User: A lysine on one of the target's strands meets two acidic side chains and a backbone partner from this minibinder. The target is a DUF1905 domain-containing protein from a Cryomorphaceae bacterium, possibly just one domain of it.

Target: MHEEQKFLFIAPIQHDATHGGAWVKVPFDAKEVFGSGRPKVKAVFDGKVIYRGSLMRMGGPDYLLGVRKDVRKALHKSPGDEVEVVLSLDTEARIVEIPDILLTAFREHPEVEAYFRNMAYTHQREYVEYILSGKKEETRERRTRMTMETLLKELQK

Starting binder: MEEKEVEVSLTLEDGTEISGKFRAYKNKDNIYVQDEASNLAEEYLDALMRKAYKEFVKELKEEQ

Modelled complex:
């Protein structure tokens, strides 16, 4: 049921007395992995504290994940302490609006709708953009039919 | 970058074993484990990933 890639790492909480914030370094190139310079992520600290927000850069090559004061308090941890991080894209912040033409087609095939809604955000977006980029209504209708045929074939796998 | 497949398992309280395969990476001091959208229930996935991370770190130390 999990559709997004997860990454697990352990990192020390860093702090800059000048700026007052705290963070951990993300150990990979988040733009390469997530496709954005400021991806919205879900982080679970030490298996128990959930944080949702954007990664950032502070003038260096590293992507940083903020560890807010309320999070540090809940973890009973301070700068210098290590924390386990499970990181993934925040799919709740990236919901694809399904157009009416596709919703209508799904009425005849509720199993296809369920399959589509369980797909990763990027795949849902690609189908929707394929349909909506049609300039004429006839083109959008044809692309919707093609999309339904593709999804029905994928369900048979 | 150093990259390896790590296979790990957990034994549940009733004796059932659950296993998974993960990709583990090291670039200098940057160590992490990646799950490739497995079908595992989320409650076991994080535990298996944690075990894979620890086993990978242990193997890295033994290579020295």
């Amino acid at each position: 049921m999990h559709e997004e890639q997860k990454f697990l790492f352990i990192a020390p909480i860093q702090h800059d007395a000048t700026h007052g914030g705290a963070w951990v370094k993300v150990p990979f190139d988040a733009k390469e992995v997530f496709g954005s310079g400021r991806p919205k992520v879900k982080a679970v600290f030490d298996g128990k504290v959930i944080y949702r927000g954007s990664l950032m850069r502070m003038g260096g090559p590293d992507y940083l994940l903020g560890v807010r004061k309320d999070v540090r308090k809940a973890l009973h941890k301070s700068p210098g302490d290590e924390v386990e991080v499970v990181l993934s894209l925040d799919t709740e912040a990236r919901i694809v609006e399904i157009p009416d033409i596709l919703l209508t087609a799904f009425r005849e095939h509720p199993e296809v709708e369920a399959y589509f809604r369980n797909m990763a955000y990027t795949h849902q977006r690609e189908y929707v953009e394929y349909i909506l980029s049609g300039k004429k209504e006839e083109t959008r209708e044809r692309r919707t039919r093609m999309t339904m045929e593709t999804l029905l074939k994928e369900l048979q796998k | 970058m150093e990259e390896k497949e790590v296979e790990v398992s957990l034994t549940l309280e009733d004796g059932t074993e659950i296993s998974g395969k993960f990709r583990a990476y090291k670039n200098k001091d940057n160590i992490y484990v990646q799950d490739e959208a497995s079908n595992l229930a989320e409650e076991y996935l994080d535990a298996l990933m944690r075990k894979a991370y620890k086993e990978f770190v242990k193997e890295l130390k033994e290579e020295q």

How do they fit together?

Expert: The structures and binding outcomes here are all computer predictions, with nothing measured. That lysine is the target's K6. The binder's third strand pairs with the target's strand, through backbone hydrogen bonds from D35 to K6 and from V33 to L8. The binder's helix lies alongside, where E42 and D46 form salt bridges with K6.

User: What does A37E do, in a binder loop?

Expert: It is computed to be favorable and becomes the running best. Neither alanine nor glutamate touches the target consistently, so the contacts leave the gain unexplained.

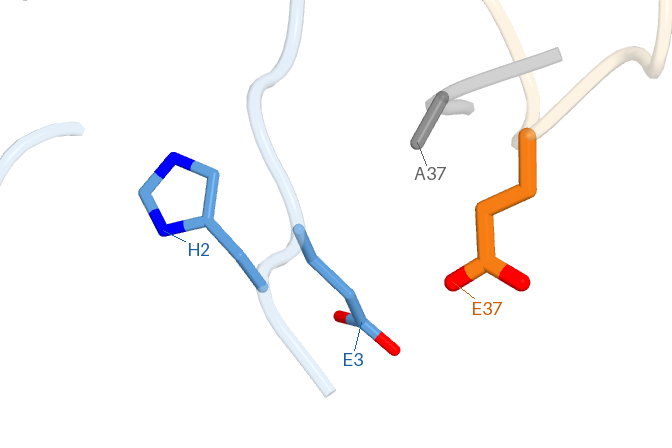
A37E near target H2 and E3, with the old side chain gray, the new one orange and target residues blue. Here and below, any dashes link polar atoms that lie close in one sampled model; the text follows the consensus of the predictions, so the two can differ.

User: And E42Y, in the helix?

Expert: This variant is computed to be unfavorable. Glutamate forms a salt bridge with the target's K6, whereas tyrosine only grazes it. The lost charge pairing probably matters, and E42 stays.

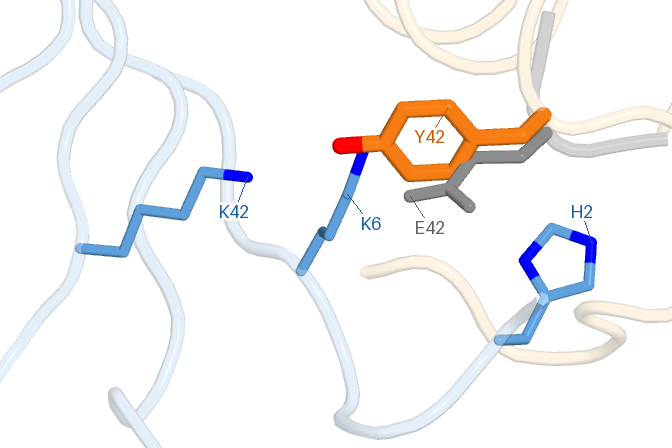
E42Y with target H2, K6 and K42.

User: What about Y53Q, farther along the helix?

Expert: It comes out strongly unfavorable, with no reliable binding arrangement predicted. Tyrosine covers the target's L8, F9 and I10, and glutamine may offer too little surface for that greasy stretch.

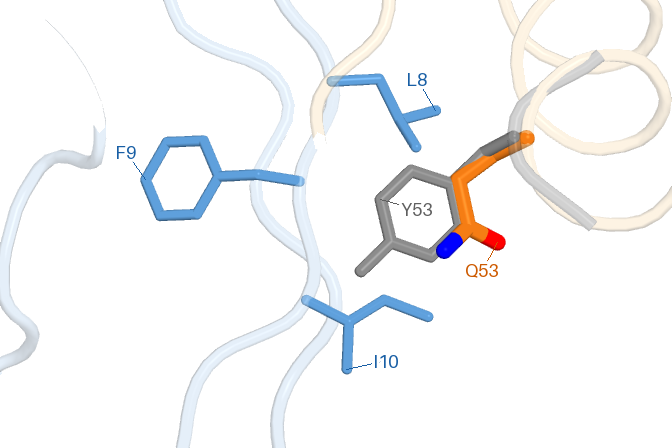
Y53Q with target L8, F9 and I10.

User: How does Y32V fare, on the pairing strand?

Expert: It is computed to be neutral and is not kept. Tyrosine rests against the target's F7, P27 and F28, while valine reaches only the first two. The binder shifts, and its N27 gains a hydrogen bond to the backbone of target P27, which may compensate.

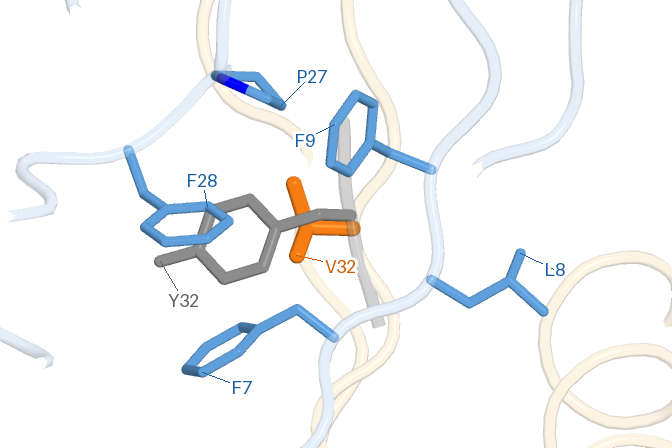
Y32V with target F7, P27 and F28.

User: And N30D, on the same strand?

Expert: The prediction is unfavorable. Aspartate keeps asparagine's contact with target P27 and adds a salt bridge to target K25, so the contacts don't account for the loss. A new charge pair is no guarantee of improvement.

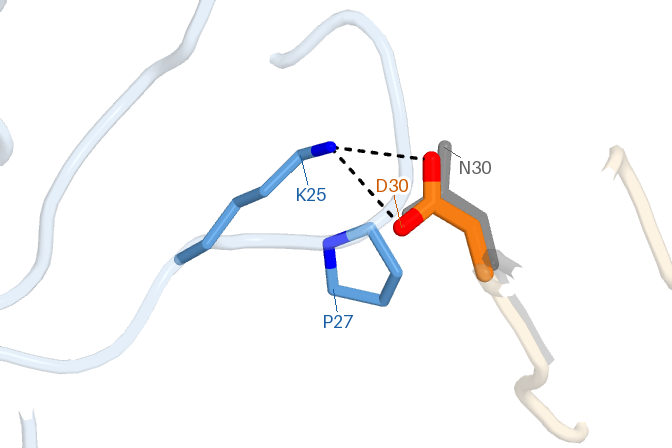
N30D with target K25 and P27.

User: What happens with Y32D?

Expert: That is computed to be very unfavorable, and the model cannot place the binder with confidence. Putting a charge against the target's nonpolar F7, P27 and F28 is likely costly in a way that valine is not.

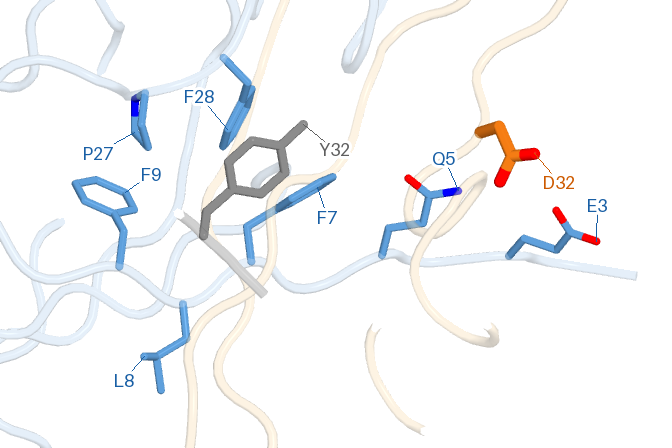
Y32D laid onto the earlier pose, with target F7, P27 and F28.

User: What of M49V, in the helix?

Expert: A strongly unfavorable result is computed, with no dependable docking. Methionine stretches across the target's K6, F7 and L8. Valine is also hydrophobic, but probably too short, and its branching suits helices less well.

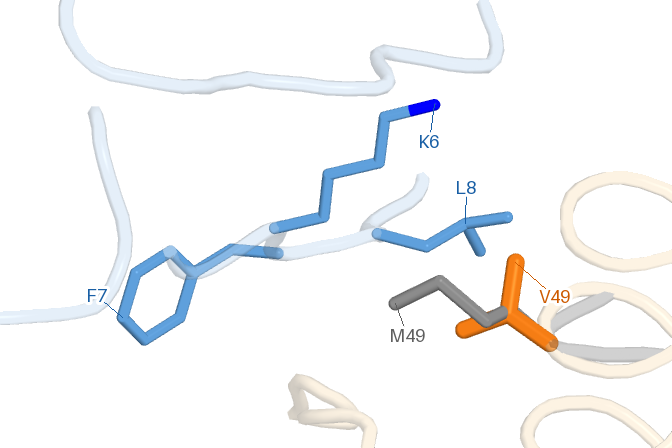
M49V laid onto the earlier pose, with target K6, F7 and L8.

User: Suppose Q34L, E42I, D46E and R50K come together?

Expert: The set is computed to be highly unfavorable, leaving the complex uncertain. In the running best, Q34 hydrogen-bonds to target Q5, E42 and D46 pair with target K6, and R50 pairs with target E84. The replacements disturb all these polar links at once, so none can be blamed alone.

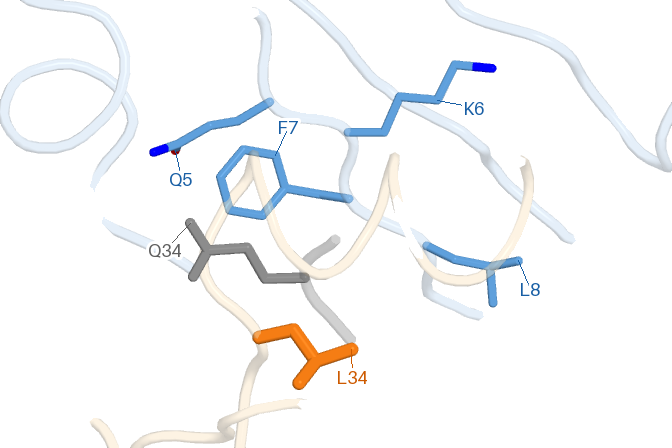
Q34L, one of four replacements, laid onto the earlier pose with target Q5, K6 and F7.

User: And M49Y?

Expert: It too is predicted to be strongly unfavorable, with no trustworthy placement. A rigid ring may not fit where methionine bends along the target's K6 to L8. Taken with valine, this suggests that shape matters here.

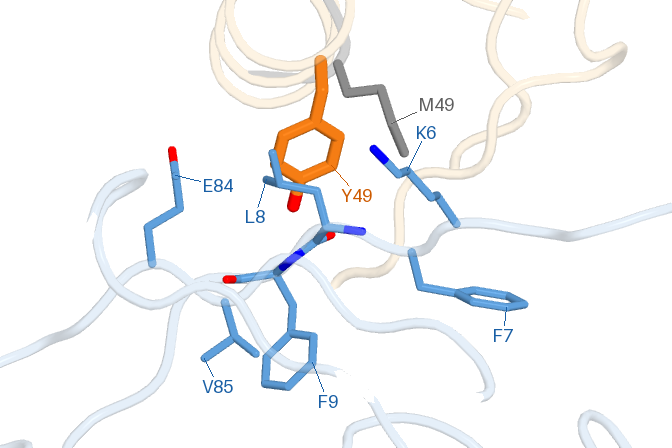
M49Y laid onto the earlier pose, with target K6, F7 and L8.

User: What does N30M give?

Expert: A favorable prediction, so it joins A37E in the running best. Asparagine touches only target P27, while methionine also lies against K25, whose long hydrocarbon stem can suit a nonpolar neighbor. The binder's N27 also gains its hydrogen bond to the P27 backbone, so the benefit may be indirect.

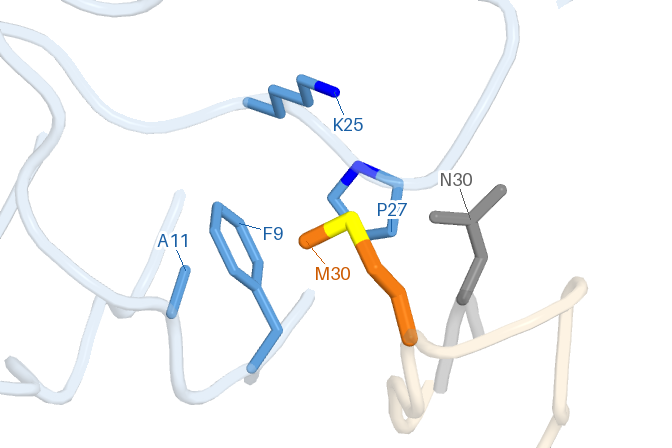
N30M with target K25 and P27.

User: How about Y32E?

Expert: It is computed to be sharply unfavorable, and no convincing complex emerges. Like aspartate, glutamate brings a charge to the target's F7, P27 and F28, and its extra length evidently doesn't help.

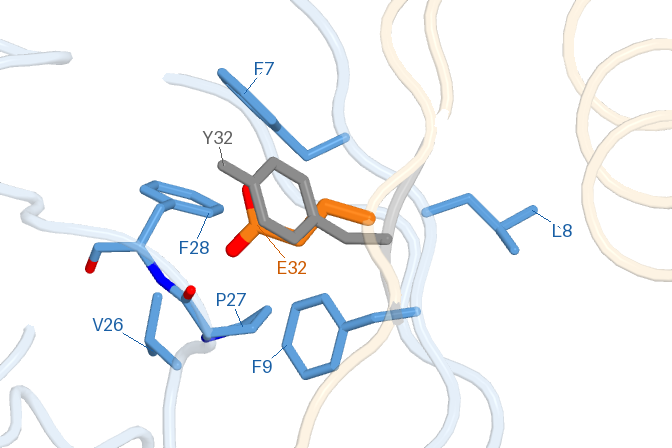
Y32E laid onto the earlier pose, with target F7, P27 and F28.

User: And M30G?

Expert: No real change is computed, and M30 stays. Glycine loses target K25 and hardly reaches P27, but the binder's D29 now touches both and forms a salt bridge with K25, perhaps filling in.

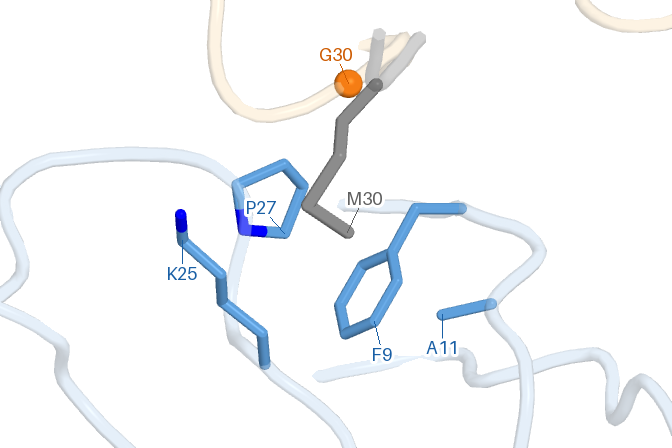
M30G with target K25 and P27.

User: What about D35S, on the pairing strand?

Expert: This replacement is computed to be favorable and is carried forward. Serine keeps the backbone pairing with target K6 and adds another hydrogen bond to that backbone, although the binder's L45 loses touch with K6. A small hydroxyl plausibly fits beside the paired strands better than a carboxylate.

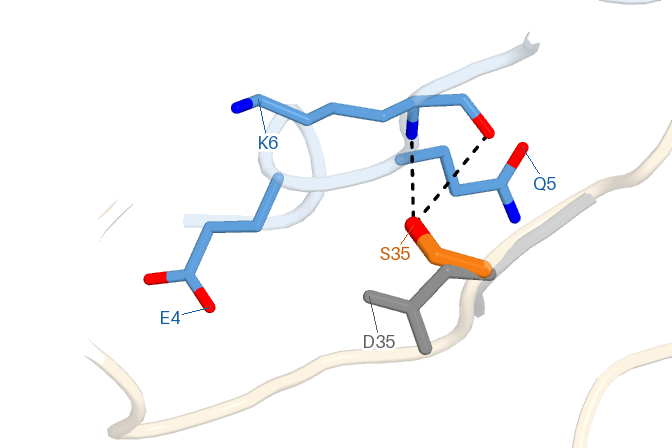
D35S with target E4, Q5 and K6.

User: What if Q34H, A41P, D46V and Y53R are combined?

Expert: Together they are computed to be favorable, and all enter the running best, though none can be credited alone. H34 keeps the hydrogen bond to target Q5 and the contact with F7, and also leans on Q5. P41, in a loop, makes no lasting contact, just like alanine. V46 gives up the salt bridge to target K6 but still touches V86. R53 retains target L8 and I10, probably through its long stem, while losing F9. Elsewhere in the binder, L45 regains K6 and S35 loses its extra hydrogen bond.

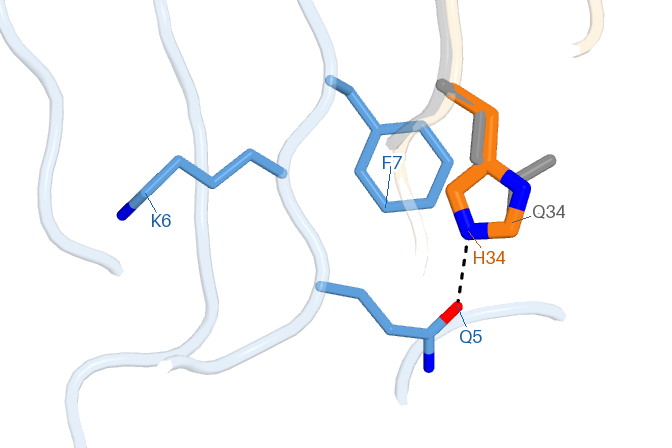
Q34H, one of four replacements, with target Q5, K6 and F7.

User: And E37D, back in the loop?

Expert: The computed effect is neutral, so E37 remains. Glutamate by now rests against target E4, while the shorter aspartate only brushes H2, E4 and Q5. That contact seems to count for little.

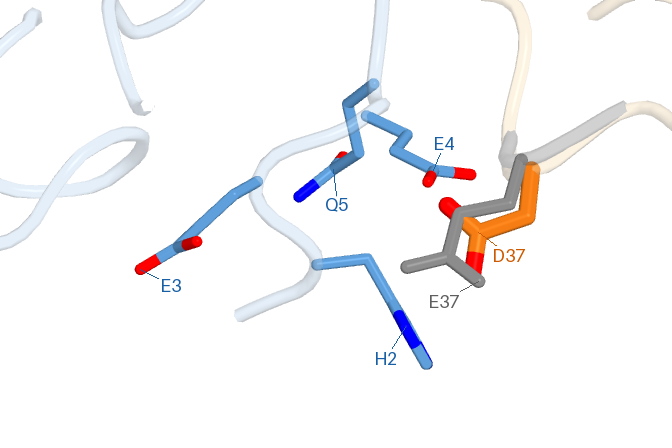
E37D with target H2, E4 and Q5.

User: What does H34A do?

Expert: Predicted binding is essentially unchanged, and H34 stays. Alanine keeps target F7 but loses Q5, and the binder's E37 loses target E4. Meanwhile its S35 gains hydrogen bonds with Q5 and the K6 backbone, possibly offsetting this.

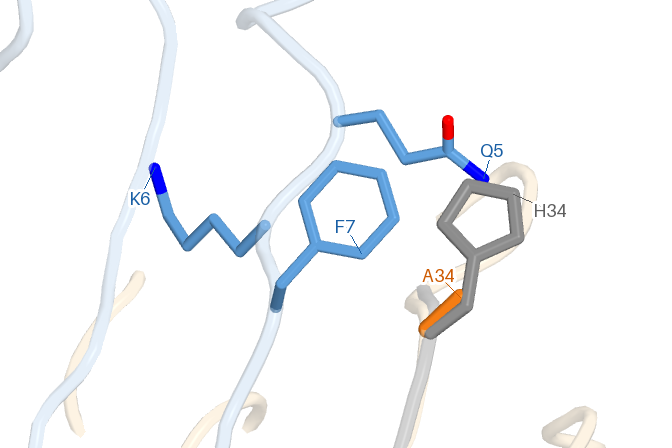
H34A with target Q5, K6 and F7.

User: And M30S?

Expert: It is computed to make little difference and is not adopted. Serine loses target K25 and only skims P27. As with glycine, this suggests methionine's own contacts are dispensable.

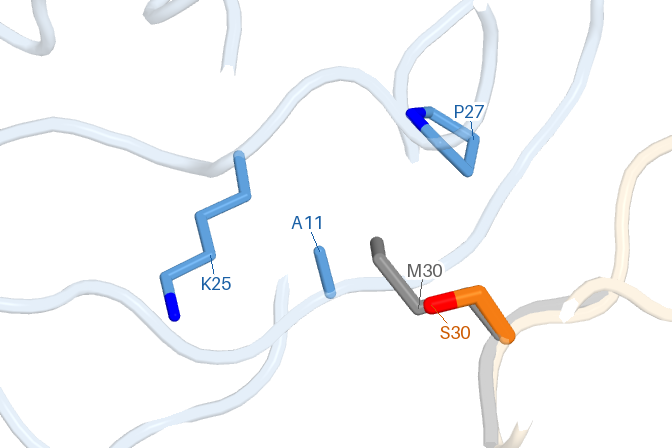
M30S with target K25 and P27.

User: What about R50Q, in the helix?

Expert: The prediction is about level, so R50 is retained. Glutamine still touches target E84, with a hydrogen bond in place of the salt bridge. A neutral polar partner appears sufficient.

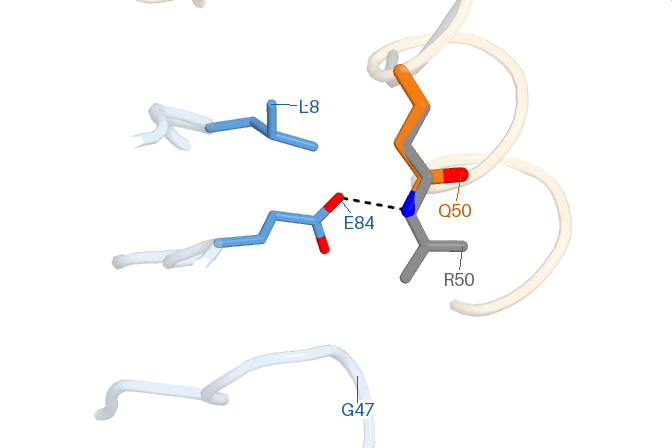
R50Q with target L8, G47 and E84.

User: Which design is best overall, and what does this target want?

Expert: The best carries N30M, Q34H, D35S, A37E, A41P, D46V and Y53R, and its predicted binding is far better than the starting design's.

Final binder: MEEKEVEVSLTLEDGTEISGKFRAYKNKDMIYVHSEESNLPEEYLVALMRKARKEFVKELKEEQ

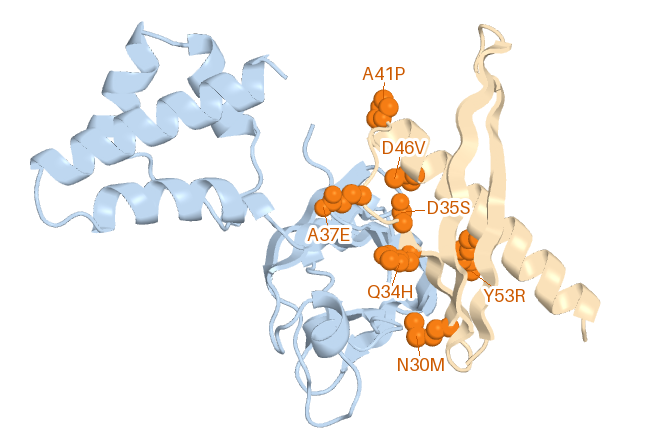
The final complex, with the target pale blue, the binder pale orange and the changed side chains as orange spheres.

The predictions favor a binder strand paired with the target's K6 and L8 through positions 35 and 33, with serine preferred to aspartate at 35. Binder position 32 needs an uncharged, hydrophobic surface, tyrosine or valine, against target F7 and P27. On the helix, they favor glutamate at 42 for target K6, flexible methionine at 49 across K6 to L8, and a large side chain at 53 over L8 and I10: tyrosine, or arginine with its accompanying replacements.

Binder positions 30, 34, 37 and 50 are more forgiving, and the salt bridge from 46 can be spared, at least in combination. The predictions argue against acids at 32, aspartate at 30, tyrosine at 42, valine or tyrosine at 49, and glutamine at 53.